Reshaping a minibinder against a bacterial acyl-CoA thioesterase 2

We start with an 84-residue, four-helix minibinder that lays its third and fourth helices against a bacterial acyl-CoA thioesterase 2. The structures are computed, and every change in binding described here is a prediction, not a measurement.

The target: MDPALADLIRQLDLEPLEVNLFRGQSSDLGGKSVFGGQVIGQALVAATRTVEGRAPHSLHAYFLLPGDMAAPIVYEVDRIRDGRSFTARRVQAIQHGQPILSMLASFHVAEPGLEHQDQMPQVPPPESLPTSEETRDRWLAESGVELPERLRETLLRPRAIEFRPVHPWNPLKPRVAEPRQAFWLRAVDRMPDDPLLHTCMLTYASDYNLIPTALRPHGVSWMRGETILASIDHAMWFHRPARVDEWLLYTMDSPSAQGARGLARGLIHDRAGRLVASVAQEGLMRRVTRK

The starting design: SKKKDDELDAKARKNPEGREFVRRAMKIAKKMLPGYDEEELRRFAYKFWRFTRPEMGPIEDEDLMKLNLTFLANFIDWILYGHQ

Computed backbone of the complex, before any changes:
């Protein structure tokens, strides 16, 4: 197994501390704060550890505080309800005595029913597209910014999940674009045949560049600090089984930005065209006024 | 060329605005990039200031200083993780 993927899987494999209490670790590469996808992914792992015989069908989370990468995160599970067909869990992600995320997750028995789905969008295949890293490297070369050697070496670091933008958008030189984008995504190597692991990994990946969709029609990015972009909430609905080690298409749109907030939505299809998940996220889009 | 780049770096180290940016930037960079060589981070901070500095006039506005420091932080994060 690729070492970067193995590290991410270990990061999601929480340490049990006590009944309903788990601990997760963060990357030691540095950075500003913990990736929101890590916190929602780890929170779902914690909730799932308290449920037997039922799969997650939805989650709803609020990001309350930025995560500190230098400290572990404690996940406290509240067993709100175990009903006849549905199970509900509340998870608080805690650092330094404060909740940094609060999440509700719902689980459902297997049950047949009526079926329909949105058609998979038509986009170029992933094999014809560069990776996010390749597009970033090109933009960096064009920018002329010289990096420290150790930081430049990070550009060559293997990633656990490969993303390929269908509509690449340069945050160093933002241009007005449609409030729509898409990414192909796939774990870089074969994963274990554990459906819950794939669901939690998909949850981790679902926070990748979702809210920037709302910036596209305005021709601005978070990069220069003139627009503060920060995720407020995240909701997911899991529809059909999926493997994250096979190509998934994540299509996104933004139907609204108003009042210093933007909404982004997403649909995730597998390569056979099955809709595997839906996503929604609102974020802060605050202009920094210069006086 | 390396020679012209070295000359521009030396010029930046003599600029009071560049020195003030780098003084503040080092606090951010040391926190975000723990264990990196301090002099290498300082060289990077000066090169980043040159990259972001306007072509005309000095930047004495505290708000522009804060924006440049925010840009540095977001840029480092994007290099490390590829996202916002």
């Amino acid at each position: 197994m690729d070492p970067a993927l193995a590290d991410l899987i270990r990061q999601l494999d929480l340490e049990p501390l006590e009944v309903n209490l788990f601990r997760g670790q963060s990357s030691d590469l540095g950075g500003k704060s913990v990736f929101g996808g890590q916190v929602i992914g780890q929170a779902l792992v914690a909730a799932t550890r308290t449920v037997e015989g039922r799969a997650p069908h939805s989650l709803h989370a609020y990001f309350l505080l930025p995560g500190d990468m230098a400290a572990p995160i404690v996940y406290e599970v509240d067993r709100i309800r175990d009903g006849r067909s549905f199970t509900a869990r509340r998870v608080q992600a805690i650092q330094h005595g404060q909740p940094i995320l609060s999440m509700l997750a719902s689980f459902h028995v297997a049950e047949p029913g009526l079926e329909h789905q949105d058609q998979m969008p038509q986009v170029p295949p992933p094999e014809s597209l560069p990776t996010s890293e390749e597009t970033r490297d090109r933009w960096l070369a064009e920018s002329g910014v010289e990096l420290p050697e150790r930081l430049r070496e990070t550009l060559l670091r293997p990633r656990a999940i490969e993303f390929r933008p269908v509509h690449p958008w340069n945050p160093l030189k933002p241009r007005v674009a449609e409030p729509r984008q898409a990414f192909w995504l796939r774990a870089v190597d074969r994963m274990p045949d554990d459906p819950l692991l794939h669901t939690c990994m998909l949850t981790y990946a679902s926070d990748y560049n979702l809210i920037p969709t709302a910036l596209r029609p305005h021709g601005v990015s978070w990069m220069r600090g003139e627009t503060i972009l920060a995720s407020i909430d995240h909701a997911m609905w899991f529809h059909r089984p999926a493997r994250v080690d096979e190509w998934l298409l994540y299509t996104m749109d933004s139907p609204s930005a108003q009042g210093a907030r933007g909404l982004a939505r997403g649909l995730i299809h597998d390569r056979a065209g099955r809709l595997v998940a839906s996503v929604a996220q609102e974020g802060l889009m605050r202009r920094v006024t210069r006086k | 060329s390396k020679k012209k780049d070295d000359e521009l770096d030396a010029k930046a180290r003599k600029n009071p605005e560049g020195r003030e940016f780098v003084r503040r930037a080092m606090k951010i960079a040391k926190k975000m990039l723990p264990g990196y060589d301090e002099e290498e981070l300082r060289r990077f901070a000066y090169k980043f200031w040159r990259f972001t500095r306007p072509e005309m006039g000095p930047i004495e506005d505290e708000d522009l200083m804060k924006l440049n420091l925010t840009f540095l932080a977001n840029f480092i994060d994007w290099i490390l993780y590829g996202h916002q």

The binder's fourth helix runs from the target's loop around Met223 to a hydrophobic patch around Leu140 and Leu151. Its third helix follows the target's loop from Gly144 to Pro148. Each step mutates the binder, building on the best version so far, the working design.

We begin with Phe51Ser and Gln84Leu. Phe51, in the third helix, rests against the target's Ser143 and Val145, while the terminal Gln84 touches Pro212, Trp222 and Leu229. The prediction comes out about level, so we keep the starting design. Serine stays beside Val145 and hydrogen-bonds to the Gly144 backbone, perhaps offsetting the lost ring. Leucine retains Trp222 and Leu229.

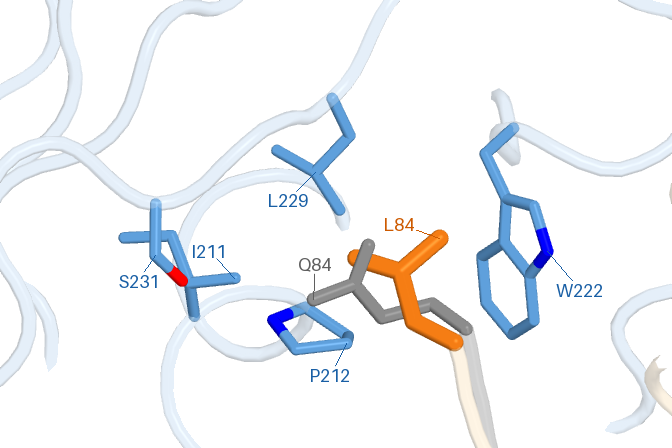
Gln84Leu near the target's Pro212, Trp222 and Leu229, with the old side chain gray, the new one orange and target residues blue. In every panel, a dashed line is a polar contact in that particular model; some don't hold up in repeat predictions, and the text doesn't count them.

Next come Tyr36Glu and Phe71Leu. Tyr36, in a loop, lies against the target's Arg150 and Leu151; Phe71, in the fourth helix, meets Leu172, Met223 and Arg224. This variant falls far behind in the prediction. It cannot be placed reliably, so we have no new contacts to read. Losing aromatic surface is a plausible cause, at either position or both.

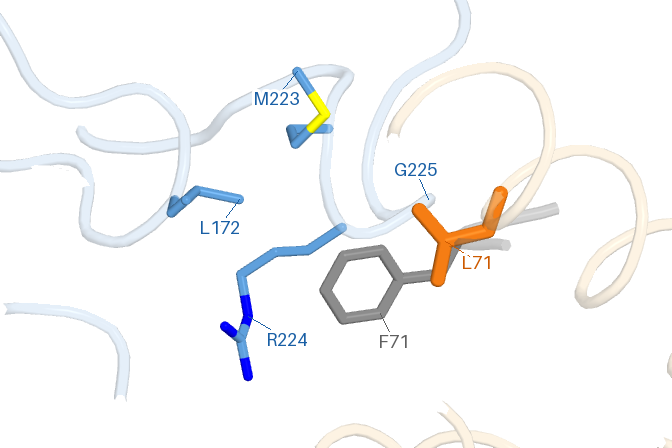
Phe71Leu beside the target's Leu172, Met223 and Arg224.

Now Asn74Ser accompanies Gln84Leu. Asn74, in the fourth helix, hydrogen-bonds to the target's Lys32 and the backbone of Trp222 and Met223; Gln84 is again beside Trp222. The pair comes out behind in the prediction. Serine touches Met223 without those hydrogen bonds, and leucine keeps only Trp222. Since Gln84Leu was tolerated earlier, suspicion falls on serine's shorter reach.

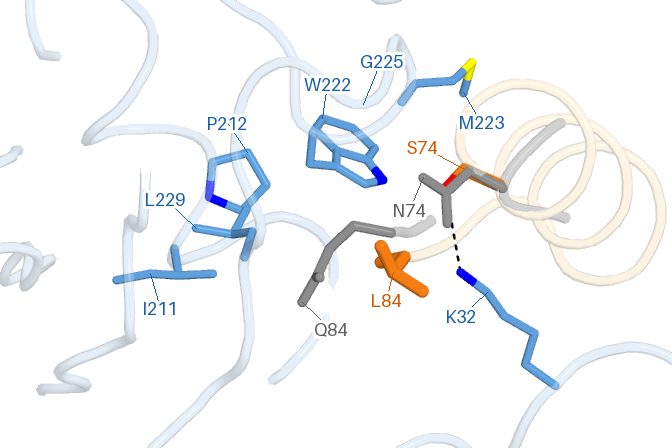
Asn74Ser and Gln84Leu near the target's Lys32, Trp222 and Met223.

The following step swaps acids, with Asp5Glu and Glu40Asp. Asp5, in the first helix, sits near the target's similarly charged Glu146. Glu40, in the third, touches Pro148 and hydrogen-bonds to the Glu149 backbone. Predicted binding hardly moves, and neither mutation stays. Glu5 has no lasting partner, and Asp40 trades the old contacts for a salt bridge with Arg150, apparently an even exchange.

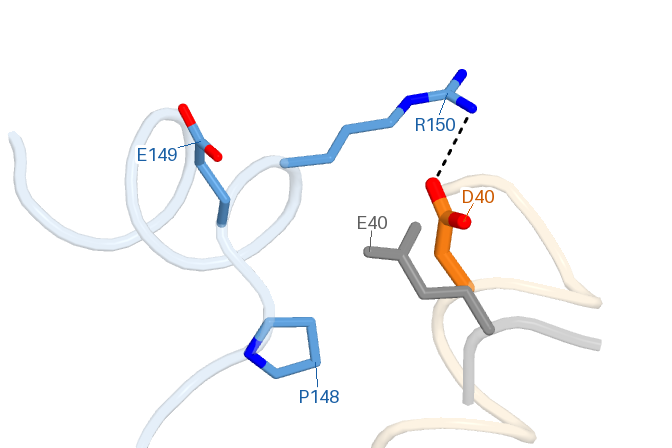
Glu40Asp beside the target's Pro148, Glu149 and Arg150.

Then we have Leu64Tyr and Gln84Ile. Leu64, early in the fourth helix, touches the target's Arg290, and Gln84 has its contacts around Trp222. The prediction is essentially a tie, leaving the working design unchanged. Tyrosine adds a hydrogen bond to Arg290, and isoleucine holds Trp222 and Leu229. A hydrogen bond at the edge may gain little over one made with water.

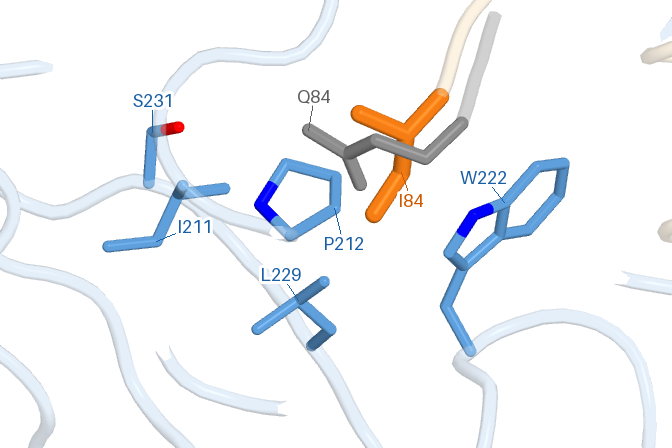
Gln84Ile near the target's Pro212, Trp222 and Leu229.

We turn to Asp61Leu and Leu67Gln. Asp61 is a loop residue without a regular partner; Leu67, in the fourth helix, contacts the target's Gly225, Glu226 and Val288. This design comes out ahead in the prediction, and both mutations carry forward. Leu61 remains unengaged, while Gln67 keeps Gly225 and Glu226. Elsewhere, the binder's Glu60 reaches the target's Lys291, and its Leu80 reaches Thr154. Glutamine may suit its polar surroundings better, but we cannot separate the two mutations.

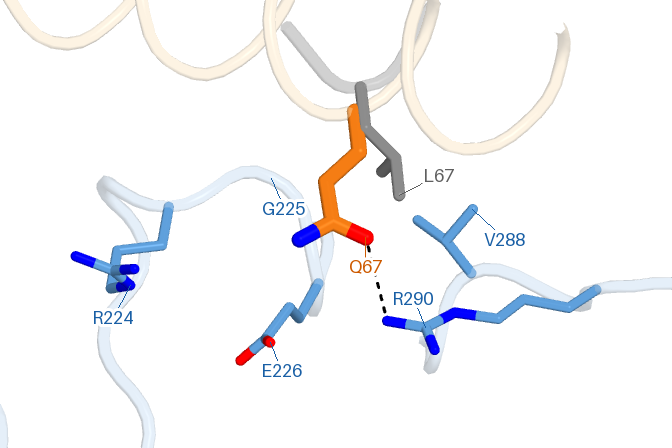
Leu67Gln among the target's Gly225, Glu226 and Val288.

On that background come Glu60Trp, Gln67Thr and Trp78Met. Glu60 touches the target's Lys291, and Gln67 lies by Gly225 and Glu226. Trp78, in the fourth helix, spans Arg136, Trp139, Leu140, Pro171, Leu172, Trp222 and Met223. The prediction puts this variant far behind, with no trustworthy placement. Methionine probably cannot cover what the broad indole does, though the other mutations may contribute.

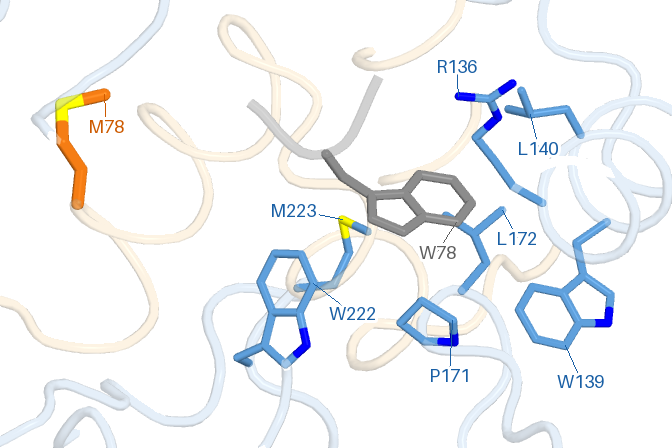
Trp78Met, overlaid on the earlier design's pose, among the target's Trp139, Leu140, Leu172 and Met223.

Consider Tyr36Met with Leu80Arg. Tyr36 leans on the target's Arg150 and Leu151. Leu80, late in the fourth helix, touches Leu29, Gly30, Leu151 and Thr154, and its backbone bonds to Arg157. Together they land well behind in the prediction. Met36 exchanges Leu151 for Pro148, and Arg80 keeps only Leu151. The missing ring may matter, as may a positive charge placed near the target's arginines.

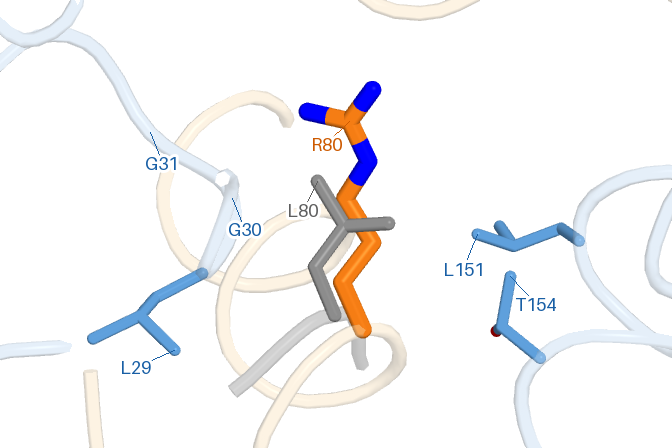
Leu80Arg near the target's Leu29, Gly30, Leu151 and Thr154.

Another step combines Leu41Tyr, Thr70Asn and Phe71Asp. Leu41, in the third helix, grazes the target's Pro148; Thr70 rests on Gly225, and Phe71 on Leu172, Met223 and Arg224. Again the prediction leaves the variant far behind. Tyr41 settles against Pro148, but Asn70 makes only glancing contacts and Asp71 retains just Met223. Putting a small, charged group against hydrophobic surface is a likely cost.

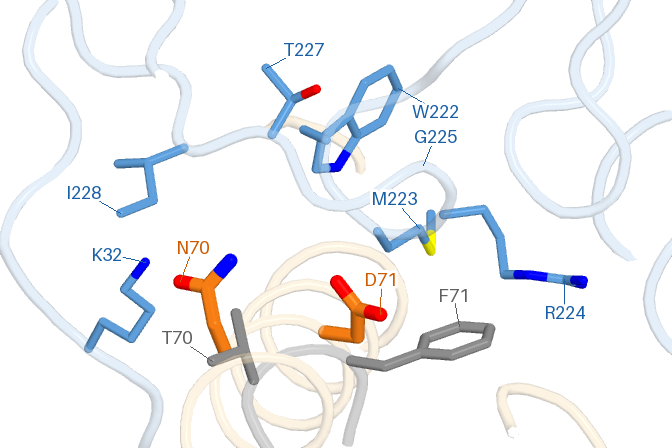
Thr70Asn and Phe71Asp beside the target's Met223, Arg224 and Gly225.

Next are Gly35Asn, Phe44Met and Gln84Ser. The loop backbone at Gly35 bonds to the target's Arg150. Phe44, in the third helix, covers Leu147 and Pro148, and Gln84 touches Pro212 and Trp222. The set trails by a wide margin in the prediction. Asn35 bonds to the Asp28 backbone instead, Met44 loses Leu147, and Ser84 loses Pro212. An altered loop and thinner hydrophobic packing could both be responsible.

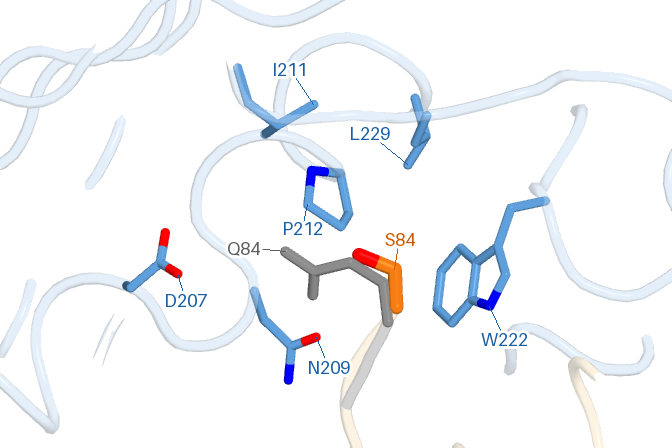
Gln84Ser near the target's Pro212 and Trp222.

Now take Leu64Phe and Trp78Phe. Leu64 has no consistent partner in the working design, while Trp78 bridges the target's Trp139 and Met223 regions. This pair finishes far behind in the prediction. Phe64 is also unengaged, and Phe78 keeps only Pro171 and Met223. That points to position 78, where being aromatic seems insufficient without tryptophan's size.

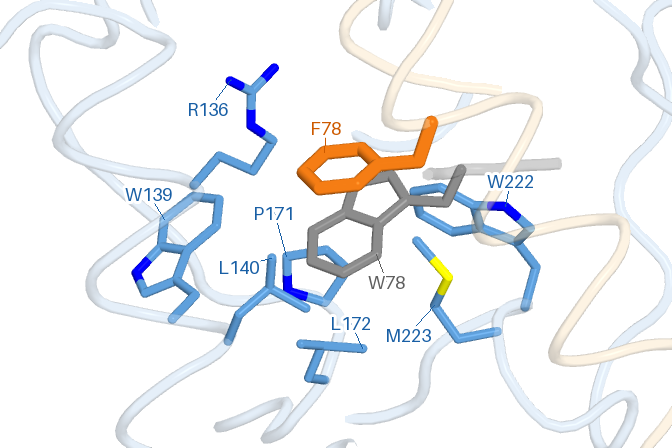
Trp78Phe among the target's Trp139, Leu140, Pro171 and Met223.

We move to Pro54Glu, in the third helix, with Leu61Asn and Leu64Thr. None of the old residues touches the target consistently. The prediction places this variant ahead, and it becomes the working design. The replacements make no lasting contacts either, so direct interactions do not explain the gain. Elsewhere, the binder's Arg43 forms a salt bridge with the target's Glu146, its Tyr36 reaches Pro148 and its Phe44 reaches Val145, while its Met32 lets go. Replacing proline and exposed leucines may help the binder's own fold.

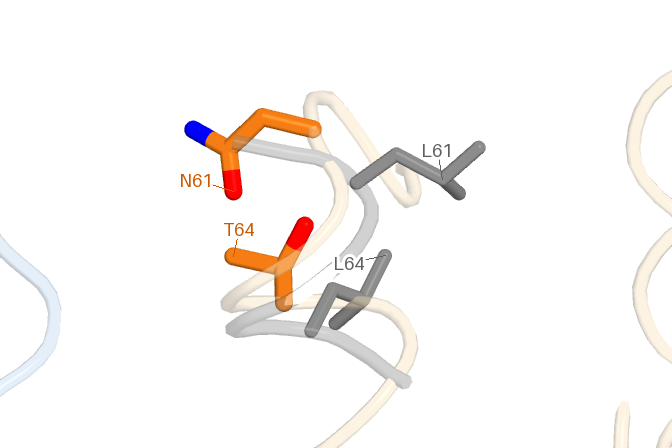
Leu61Asn and Leu64Thr, with no target residue near enough to be drawn.

From there we try Glu55Met, Asp77Ala and Ile79Glu. Glu55, in the third helix, forms a salt bridge with the target's Lys173. In the fourth, Asp77 brushes Gly31, and Ile79 nestles among Leu140, Leu147, Leu151 and Leu155. The result is far behind in the prediction. Met55 gives up the salt bridge and touches Arg224, and Ala77 has no partner. Glu79 pairs with Arg152 but approaches Glu146 and loses Leu151 and Leu155. A charge probably fits poorly among these leucines.

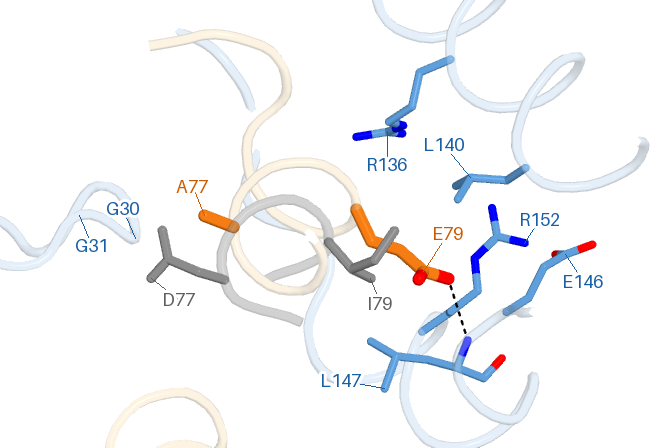
Asp77Ala and Ile79Glu near the target's Gly31, Leu140, Glu146, Leu147 and Arg152.

Then come Glu40Lys and Asp77Ser. Glu40 touches the target's Pro148 and the Glu149 backbone, and Asp77 skims Gly31. In the prediction, these drop the design far behind. Lys40 only grazes Glu149, Ser77 bonds to the Gly30 backbone, and the binder's Arg43 loses its salt bridge. Aspartate was tolerated at position 40, so the charge reversal near Arg150 is suspect, although Asp77 may matter too.

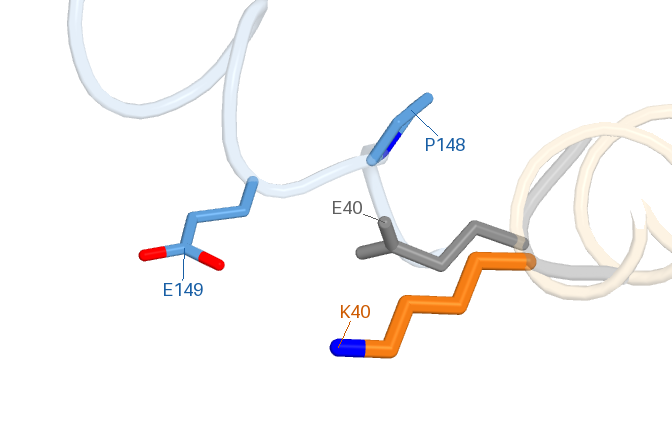
Glu40Lys beside the target's Pro148 and Glu149.

We also try Phe51Tyr, Met56Asp and Ile79Gln. Phe51 now contacts the target's Ser143, Val145, Leu172 and Lys173; nearby Met56 touches Arg224, and Ile79 sits in the leucine cluster. The variant comes out far behind in the prediction, and its position on the target is uncertain. Every mutation adds polarity. Position 79 may reject even a neutral polar group, but this step cannot establish that.

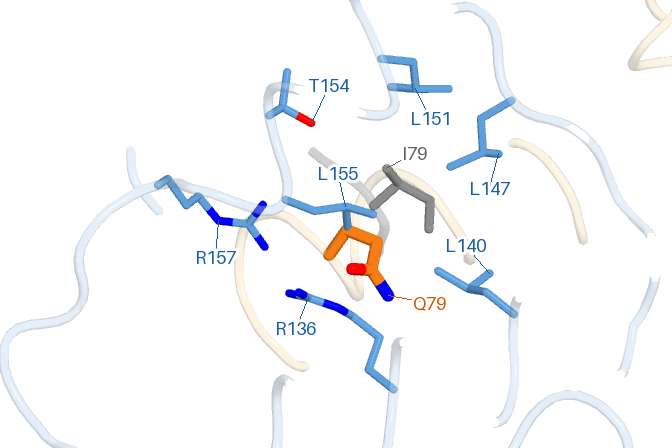
Ile79Gln, overlaid on the earlier design's pose, among the target's Leu140, Leu147, Leu151 and Leu155.

The best design overall carries Pro54Glu, Asp61Asn, Leu64Thr and Leu67Gln. It comes out far ahead of the start in the prediction, with a confidently modelled interface in which Gln67 hydrogen-bonds to the target's Arg224 backbone.

Its sequence: SKKKDDELDAKARKNPEGREFVRRAMKIAKKMLPGYDEEELRRFAYKFWRFTREEMGPIENEDTMKQNLTFLANFIDWILYGHQ

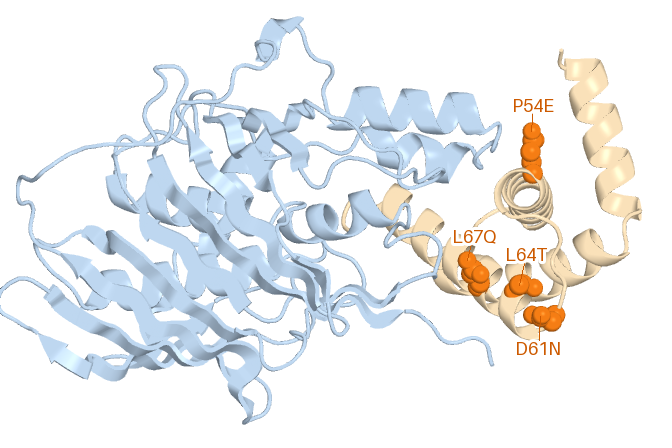
The final complex, with the target pale blue, the binder pale orange and side chains that differ from the start as orange spheres.

What does this target want? Mutations always came in groups, so each preference is an inference. The predictions favor a binder with tryptophan at 78 to span the target's Trp139 and Met223 regions, isoleucine at 79 and leucine at 80 against its leucine-rich patch, and aromatic rings at 36, 44 and 71. The binder's Phe75 also contacts this hydrophobic surface, though it was never varied.

Around that core, the predictions favor asparagine at 74 to reach the target's backbone, glycine at 35, an acid at 40, and polar residues at 54, 61, 64 and 67. Position 84 appears to tolerate leucine or isoleucine. They argue against shrinking the central rings, putting charged or polar groups in the hydrophobic patch, and bringing positive charge near the target's Arg150 and Arg157.